The target is the DNA translocase FtsK from an unclassified Endozoicomonas, possibly a single domain of it: TQEQEPEETELSKLEEARQLIREQTPGEMISVRFVKDSLKVGYPKAKHIIKQMEQMGLIAASGKSFIVNGE

The starting binder is an antibody Fv: VH: QVQLVQSGAEVKKPGSSVKVSCKASGGSFNKYLYSWVRQAPGQGLEWMGGIIPVPGTTNYAQKFQGRVTITADESTSTAYMELSSLRSEDTAVYYCARFPQEAGTPGVTEIWGQGTMVTVSS VL: DIQMTQSPSTLSASVGDRVTITCRASQSVNNRLAWYQQKPGKAPKLLIYKASNLQSGVPSRFSGSGSGTEFTLTISSLQPDDFATYYCQQLKRWPFTFGGGTKVEIK

Folding the sequences together gives this model.
């Protein structure tokens, strides 16, 4: 078990997610599936990352999808 | 069929304000970005600002910051653009446009309103 | 703000000509660039989205290329219906600025 490795991996995937969102246009809708496929992670991890991005203000929920916020 | 129908032409005096409406008929209102774009006679297209109705995010071009307010009314599926302190150079056709974009999918269906002529004259 | 510089501002051409219009961004917009056609008295019509993707219903003689800061709209063989004004617009970041336009006129 690598306690430090899981944390570093999560930070790496979160940074990839931030970059992914910065590459989208403000007002675009994204799905959990889009994030899952783009980051090549499992569905539970994609949902967790989406929650983190919402908390950071990068996206906002709109029904079952998420809208990319502008900077 | 989805359409954006704008309010009618207006003639305004300098110093006054104008509020143009853009009603979306058919389809969902909240899942799109609505932009306002103007075009003075013989001139190019100028992006003024836009709104994402949920969560209400707005952004305005710096040129119009402080004079433009863009709002949305979910209950009537209508976006509004208000431009204050009007001058003769604000004479233009004002368009609203909807950009239904989804990340990672092909195709974009862009919809433009018919345009609203606003004339500012003494 | 990202400035979009479009050239040429006016272009005279004949039916059958290959027409090339250029758009440059002051900073990278990745592939978030659209091309529009506009005829007098009408709203703009989308031709190309995400730099190189042809919008449904647009003739295949239209194509787009480029990424980052330099983009090109090409009409491979100009037709009478193509005499119009063309605009680029970046859609990467607020505000979504337009280029100054290129009017394609009959020679």
């Amino acid at each position: 078990t690598q306690e430090q490795e899981p944390e570093e991996t999560e930070l790496s995937k979160l940074e990839e997610a931030r970059q992914l969102i910065r590459e989208q246009t403000p007002g675009e809708m994204i799905s959990v599936r889009f994030v899952k496929d783009s980051l090549k992670v499992g569905y539970p991890k994609a949902k967790h990352i989406i929650k983190q991005m919402e908390q950071m203000g990068l996206i906002a929920a709109s029904g079952k999808s998420f809208i990319v916020n502008g900077e | 069929q989805v359409q954006l129908v704008q309010s009618g032409a207006e003639v305004k005096k300098p110093g006054s304000s104008v509020k143009v409406s853009c009603k979306a008929s058919g389809g969902s209102f909240n899942k799109y970005l609505y932009s306002w774009v103007r075009q003075a006679p013989g001139q190019g297209l100028e992006w003024m600002g836009g709104i994402i109705p949920v969560p209400g995010t707005t952004n305005y071009a710096q040129k119009f910051q402080g004079r433009v307010t863009i709002t949305a009314d979910e209950s009537t599926s209508t976006a509004y653009m208000e431009l204050s302190s009007l001058r003769s150079e604000d004479t233009a056709v004002y368009y609203c446009a909807r950009f239904p974009q989804e990340a990672g999918t092909p195709g974009v269906t862009e919809i433009w309103g018919q345009g609203t002529m606003v004339t500012v004259s003494s | 703000d990202i400035q979009m510089t479009q050239s040429p501002s006016t272009l005279s051409a004949s039916v059958g000509d290959r027409v090339t219009i250029t758009c440059r961004a002051s900073q990278s917009v990745n592939n978030r660039l659209a091309w529009y056609q506009q005829k007098p008295g009408k709203a703009p019509k989308l031709l190309i989205y995400k730099a190189s993707n042809l919008q449904s219903g647009v003739p295949s003689r239209f194509s787009g290329s480029g990424s980052g800061t330099e983009f090109t709209l090409t009409i491979s063989s100009l037709q009478p219906d193509d005499f119009a004004t063309y605009y680029c617009q970046q859609l990467k970041r607020w505000p979504f600025t337009f280029g100054g336009g290129t009017k394609v006129e009959i020679k």

The site centers on the target's Q24–P26 loop and G27–I30 strand, together with the strands and loops from G57 to G70 and the helical residues E23 and F34. Binder residues carry H: for the heavy chain or L: for the light, numbered sequentially along each, while target residues have no prefix. Every complex here is a computer model, so the binding outcomes are predictions too. Each design is made from and compared with the reference, the best design so far.

Our budget covers only designs that improve binding, so does H:I52S + H:E102R + L:R32A + L:L91H qualify? It doesn't; predicted binding goes down. In the reference, H:I52 rests against G27 and I67, H:E102 lies on M29, L:R32 hydrogen-bonds to Q24 and forms a salt bridge with E28, and L:L91 bonds to T25 through its backbone. The new design has no reliable docked structure, so we cannot assign blame among the mutations.

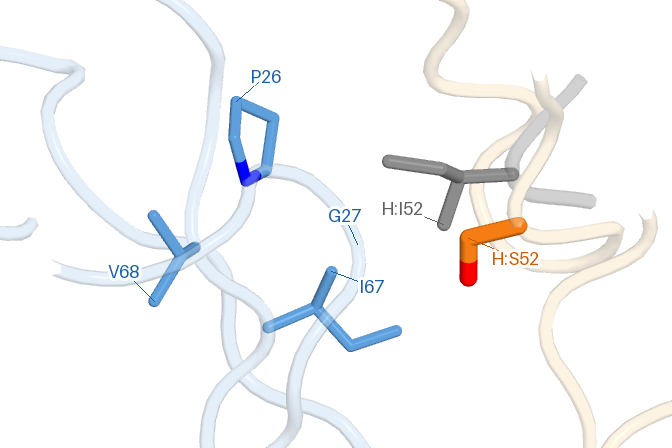
H:I52S is shown near P26, G27, I67 and V68, with the old side chain gray, the new one orange and target residues blue. Dashes in these pictures mark polar contacts in a single prediction; the description keeps to bonds found in a majority of the models.

Should we prioritize H:K31D + H:E102Y + H:A103G + H:V108L? There is no particular reason to; computed binding is about the same. H:D31 stays on M29 and adds a hydrogen bond to S62, and H:T57 gains one to N69. However, H:Y102 and H:G103 only graze the target, giving up the backbone bond from 103 to M29, and L:K50 loses its salt bridge with E28. Position 108 stays out of contact. Gains and losses may cancel.

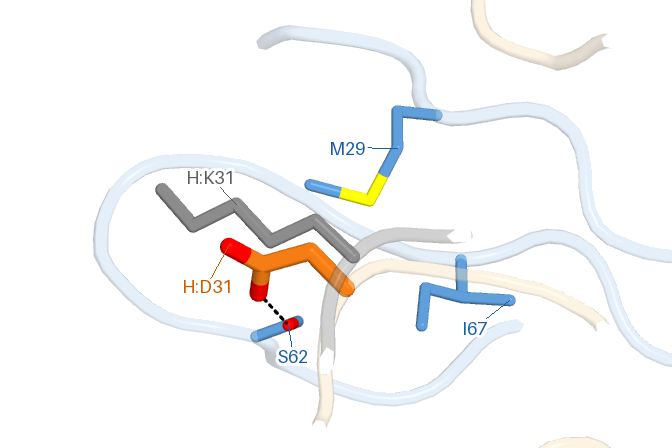
H:K31D is shown with M29, S62 and I67.

Could H:K31N alone give a tighter hold? No, the modeled hold stays similar. This CDR-H1 position trades packing on M29 for a hydrogen bond to S62, while H:E102 also slips off M29, apparently an even exchange.

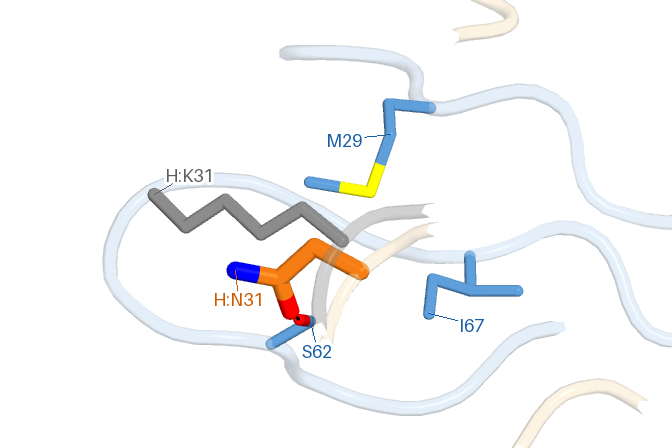
H:K31N appears beside M29, S62 and I67.

Does H:P55T bind less well than the reference? No, it is predicted to bind better, and it becomes the reference. Proline in CDR-H2 only brushes A60 and N69. Threonine, which brings a hydroxyl, sits against N69 and hydrogen-bonds to it, and H:T57 bonds there too. These gains seem to outweigh H:I52 leaving G27.

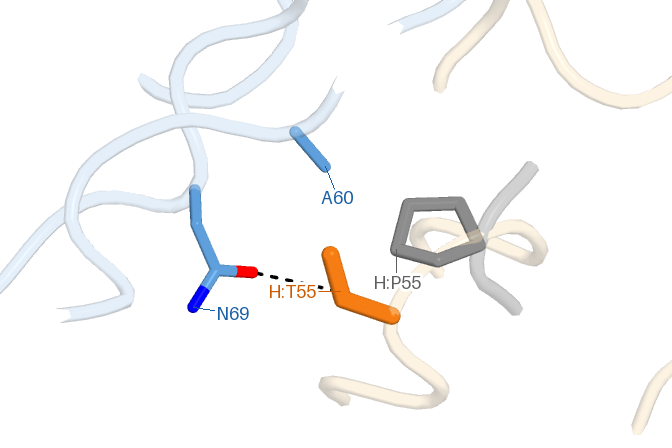
H:P55T is shown with A60 and N69.

Does H:K31S hurt or help? Neither, by prediction. Lysine lies against S62 in this reference, whereas serine hydrogen-bonds to it and touches M29. Again, that bond brings no clear benefit.

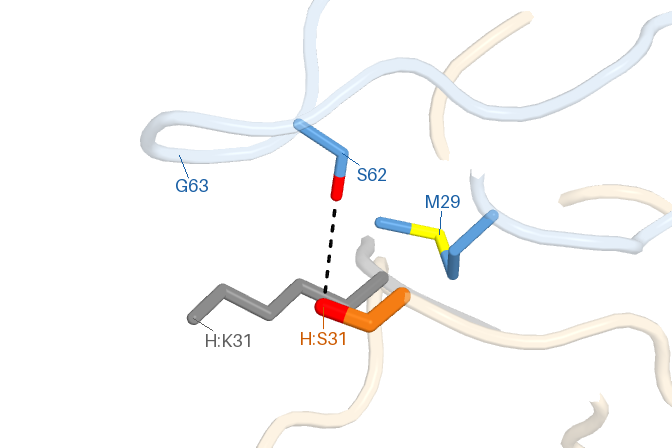
H:K31S appears near M29, S62 and G63.

Does H:T55F earn a place in our budget? It does; predicted binding goes up, and we carry it forward. The threonine's bond to N69 goes, but the phenyl ring spreads across I59, A60, I67, V68 and N69. Covering this largely nonpolar strand surface is probably worth more than the bond. H:K31 also reaches A61 and H:T57 meets G70, though H:A103 leaves F34.

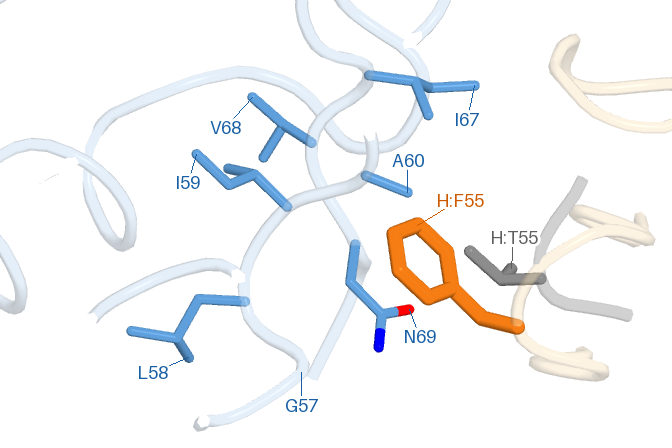
H:T55F is shown with I59, A60, I67, V68, N69 and neighboring residues.

Is H:E102Y worth prioritizing by itself? Not particularly; expected binding is essentially unchanged. Glutamate in CDR-H3 lies on M29, while tyrosine merely skims E28. H:Q101 picks up E28 and L:W94 loses G70. The larger ring seems to find little to cover.

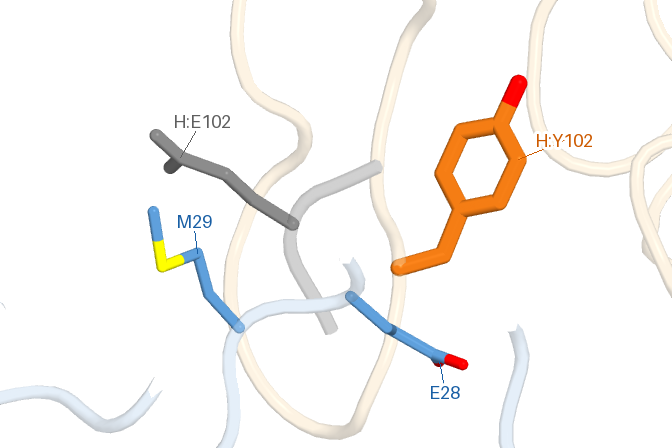
H:E102Y appears beside E28 and M29.

Could L:F96A tighten the hold? No, the predicted hold is looser. This CDR-L3 phenylalanine covers T25 and P26, and alanine keeps neither contact. H:L33 also loses P26, H:A103 loses E28 and L:W94 loses G70, suggesting that the ring helps seat both chains around the target's loop.

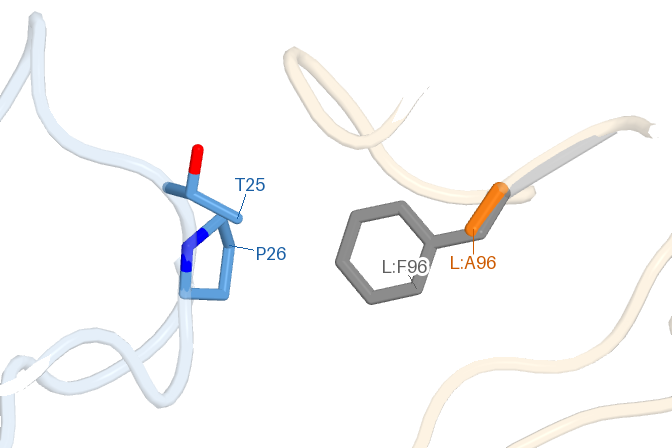
L:F96A is shown with T25 and P26.

Does H:Y32E + H:I52Y + H:V54Y + H:F55W bind less well? Yes, far less well in the prediction. In the reference, H:Y32 touches M29, H:I52 meets P26, I67 and N69, H:V54 meets A60, and H:F55 covers its strand patch. No trustworthy pose remains afterward. Bulkier rings may crowd CDR-H2, or glutamate may suit M29 poorly, but we cannot separate these effects.

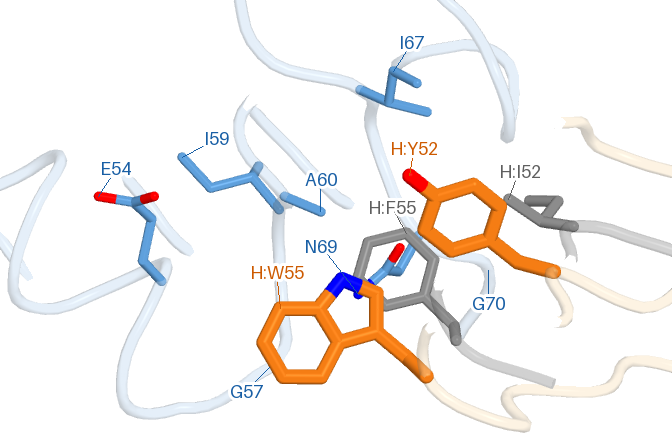
H:F55W and H:I52Y are shown near I59, A60, I67, N69 and neighboring residues.

Does L:W94S hurt or help? It hurts predicted binding badly. The CDR-L3 tryptophan lies against P26 and G70, bridging two target loops, while serine makes no lasting contact. H:L33 comes away from P26 and G27 as well. Aromatic faces pair well with proline, which plausibly explains the large cost.

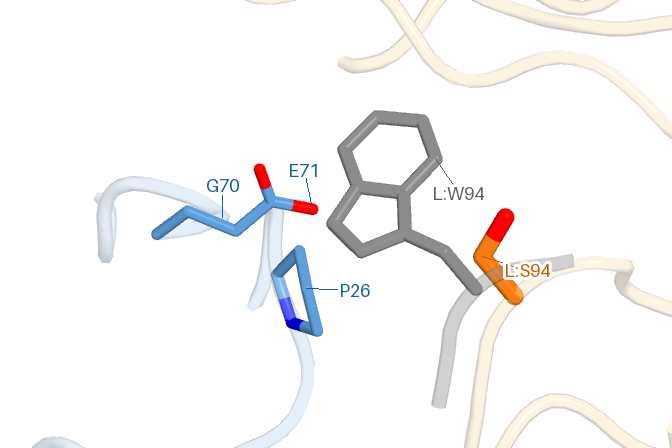
L:W94S appears with P26, G70 and E71.

Does H:L33M + H:P100T + H:E102Y + H:A103R qualify for the budget? It qualifies; computed binding rises, and this is our new reference. Like alanine, H:R103 touches E28 and bonds backbone to backbone with M29, but its long side chain also reaches I30 and F34 and hydrogen-bonds to Q24. H:T100 meets M29, which proline did not, and H:Y102 keeps that position's M29 contact. H:M33 retains G27 but loses P26, as L:F96 also does. H:K31 and L:K92 gain backbone bonds to S62 and T25, respectively. The arginine is a tempting explanation, but no design isolates it.

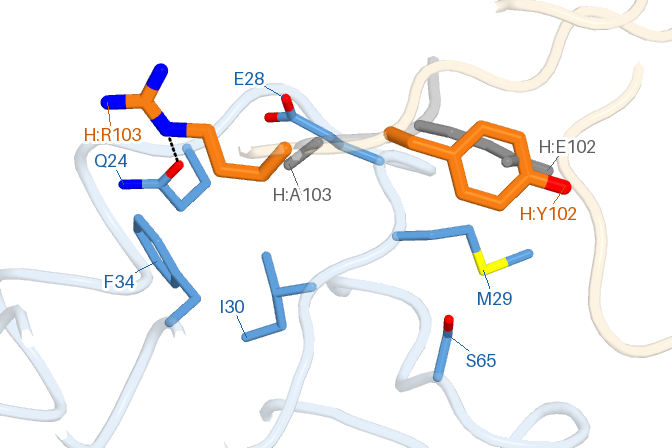
H:A103R and H:E102Y are shown with Q24, E28, M29, I30, F34 and S65.

Should we prioritize H:V108L? Nothing argues for it; predicted binding stays level. Neither side chain engages the target at this CDR-H3 position. H:I52 loses N69 and L:K92 loses its bond to E23, without evident cost.

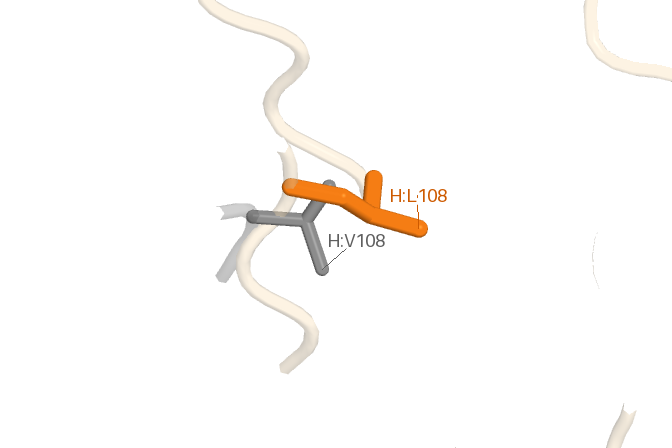
H:V108L is shown with no target residue close enough to draw.

Could H:F55V + H:Y102S + H:R103S + L:R32Q give a tighter hold? No, the modeled hold is much looser. H:V55 only grazes the patch that phenylalanine covered, and H:S102 hardly reaches M29. L:Q32 gives up arginine's bond to T25 and salt bridge with E28, although L:K50 now pairs with E28. H:S103 keeps most of its position's contacts and adds bonds to E28, but loses I30. H:K31 leaves A61 and H:Y32 leaves M29. Lost nonpolar coverage may well outweigh the new polar contacts, though no single mutation can be blamed.

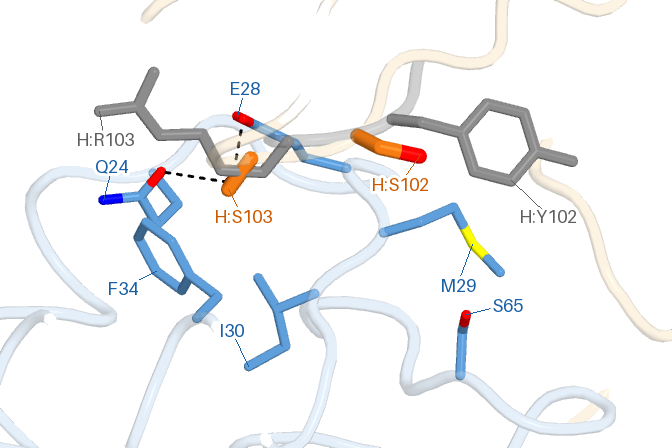
H:R103S and H:Y102S appear with Q24, E28, M29, I30, F34 and S65.

Does H:T100Y bind less well than the reference? Yes, it is expected to. Both residues touch M29, and L:F96 regains P26, but H:K31 loses its bonds to A61 and S62. The bulky ring may nudge the neighboring CDR-H1 out of place.

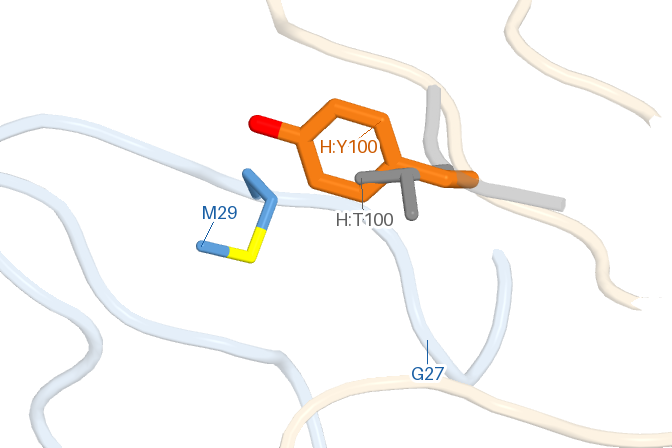
H:T100Y is shown with G27 and M29.

Does H:E110D hurt or help? Neither, in the model. Shortening this CDR-H3 side chain keeps its charge, and neither version holds onto the target. H:K31 loses its packing on A61, with no apparent penalty.

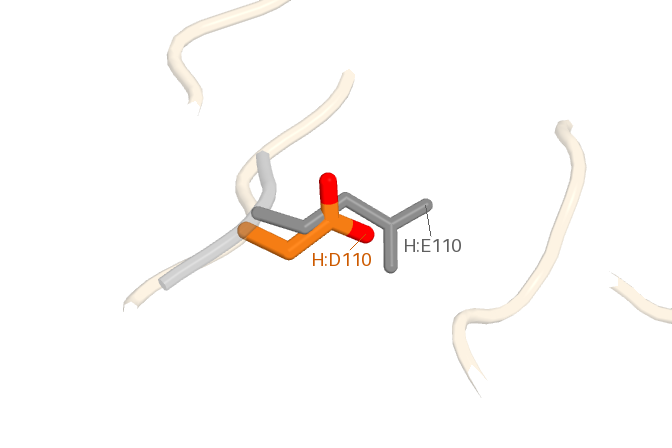
H:E110D is shown with no target residue in range.

Would H:T100L qualify for our budget? It wouldn't; predicted binding falls. Leucine touches M29 just as threonine does, so the contacts don't explain the drop. Since tyrosine also fares worse, this spot may prefer a compact side chain.

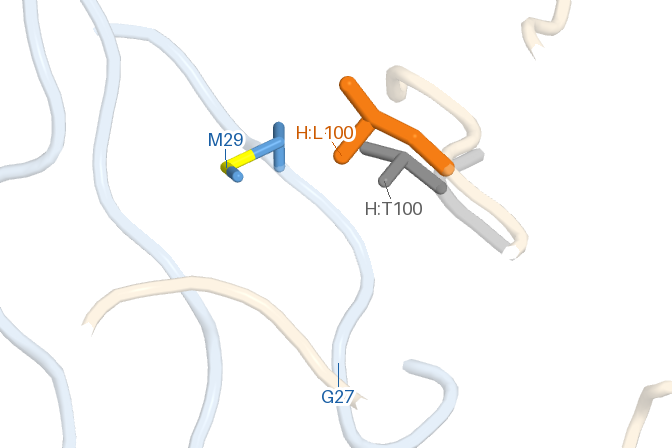
H:T100L appears beside G27 and M29.

Should we prioritize H:K31L? We have no real reason to; computed binding barely moves. Leucine keeps the packing and backbone bond at S62 but loses lysine's contacts with A61, and L:K92 lets go of E23. The side chain at 31 again seems to matter little.

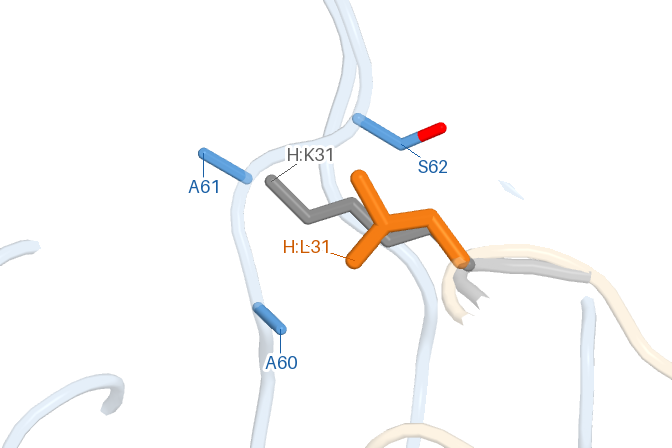
H:K31L is shown with A60, A61 and S62.

The best design overall carries H:L33M + H:P55F + H:P100T + H:E102Y + H:A103R. Its interface is modeled with confidence, and it is predicted to bind far better than the start: VH: QVQLVQSGAEVKKPGSSVKVSCKASGGSFNKYMYSWVRQAPGQGLEWMGGIIPVFGTTNYAQKFQGRVTITADESTSTAYMELSSLRSEDTAVYYCARFTQYRGTPGVTEIWGQGTMVTVSS VL: DIQMTQSPSTLSASVGDRVTITCRASQSVNNRLAWYQQKPGKAPKLLIYKASNLQSGVPSRFSGSGSGTEFTLTISSLQPDDFATYYCQQLKRWPFTFGGGTKVEIK

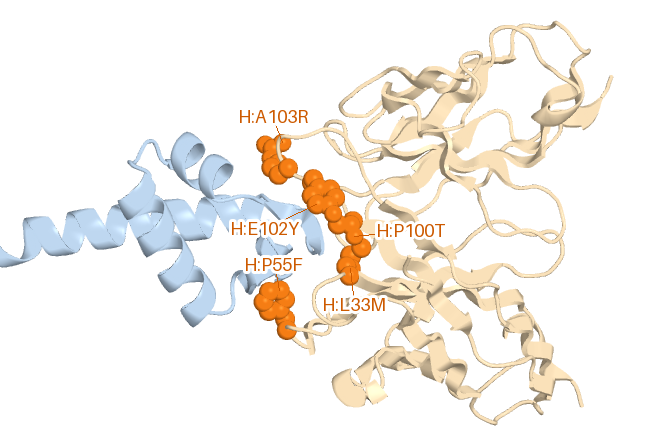
The whole final complex is shown with the target pale blue, the binder pale orange and the side chains that differ from the start as orange spheres.

So what does this target want? The predictions favor aromatic cover in two places: H:F55 across the I59, A60 and I67–N69 surface, and L:W94 with L:F96 around T25 and P26. Between them, the favored design bonds the backbone of H:Q101 and H:R103 to M29, with compact H:T100 alongside. It also extends H:R103 toward Q24, I30 and F34 and pairs L:R32 with E28, though neither arginine is tested alone. Positions H:31, H:102, H:108 and H:110 tolerate the single mutations tried but gain nothing from them. The predictions argue against shrinking the light-chain aromatics, enlarging H:100, or replacing several interface residues at once with much smaller or bulkier ones.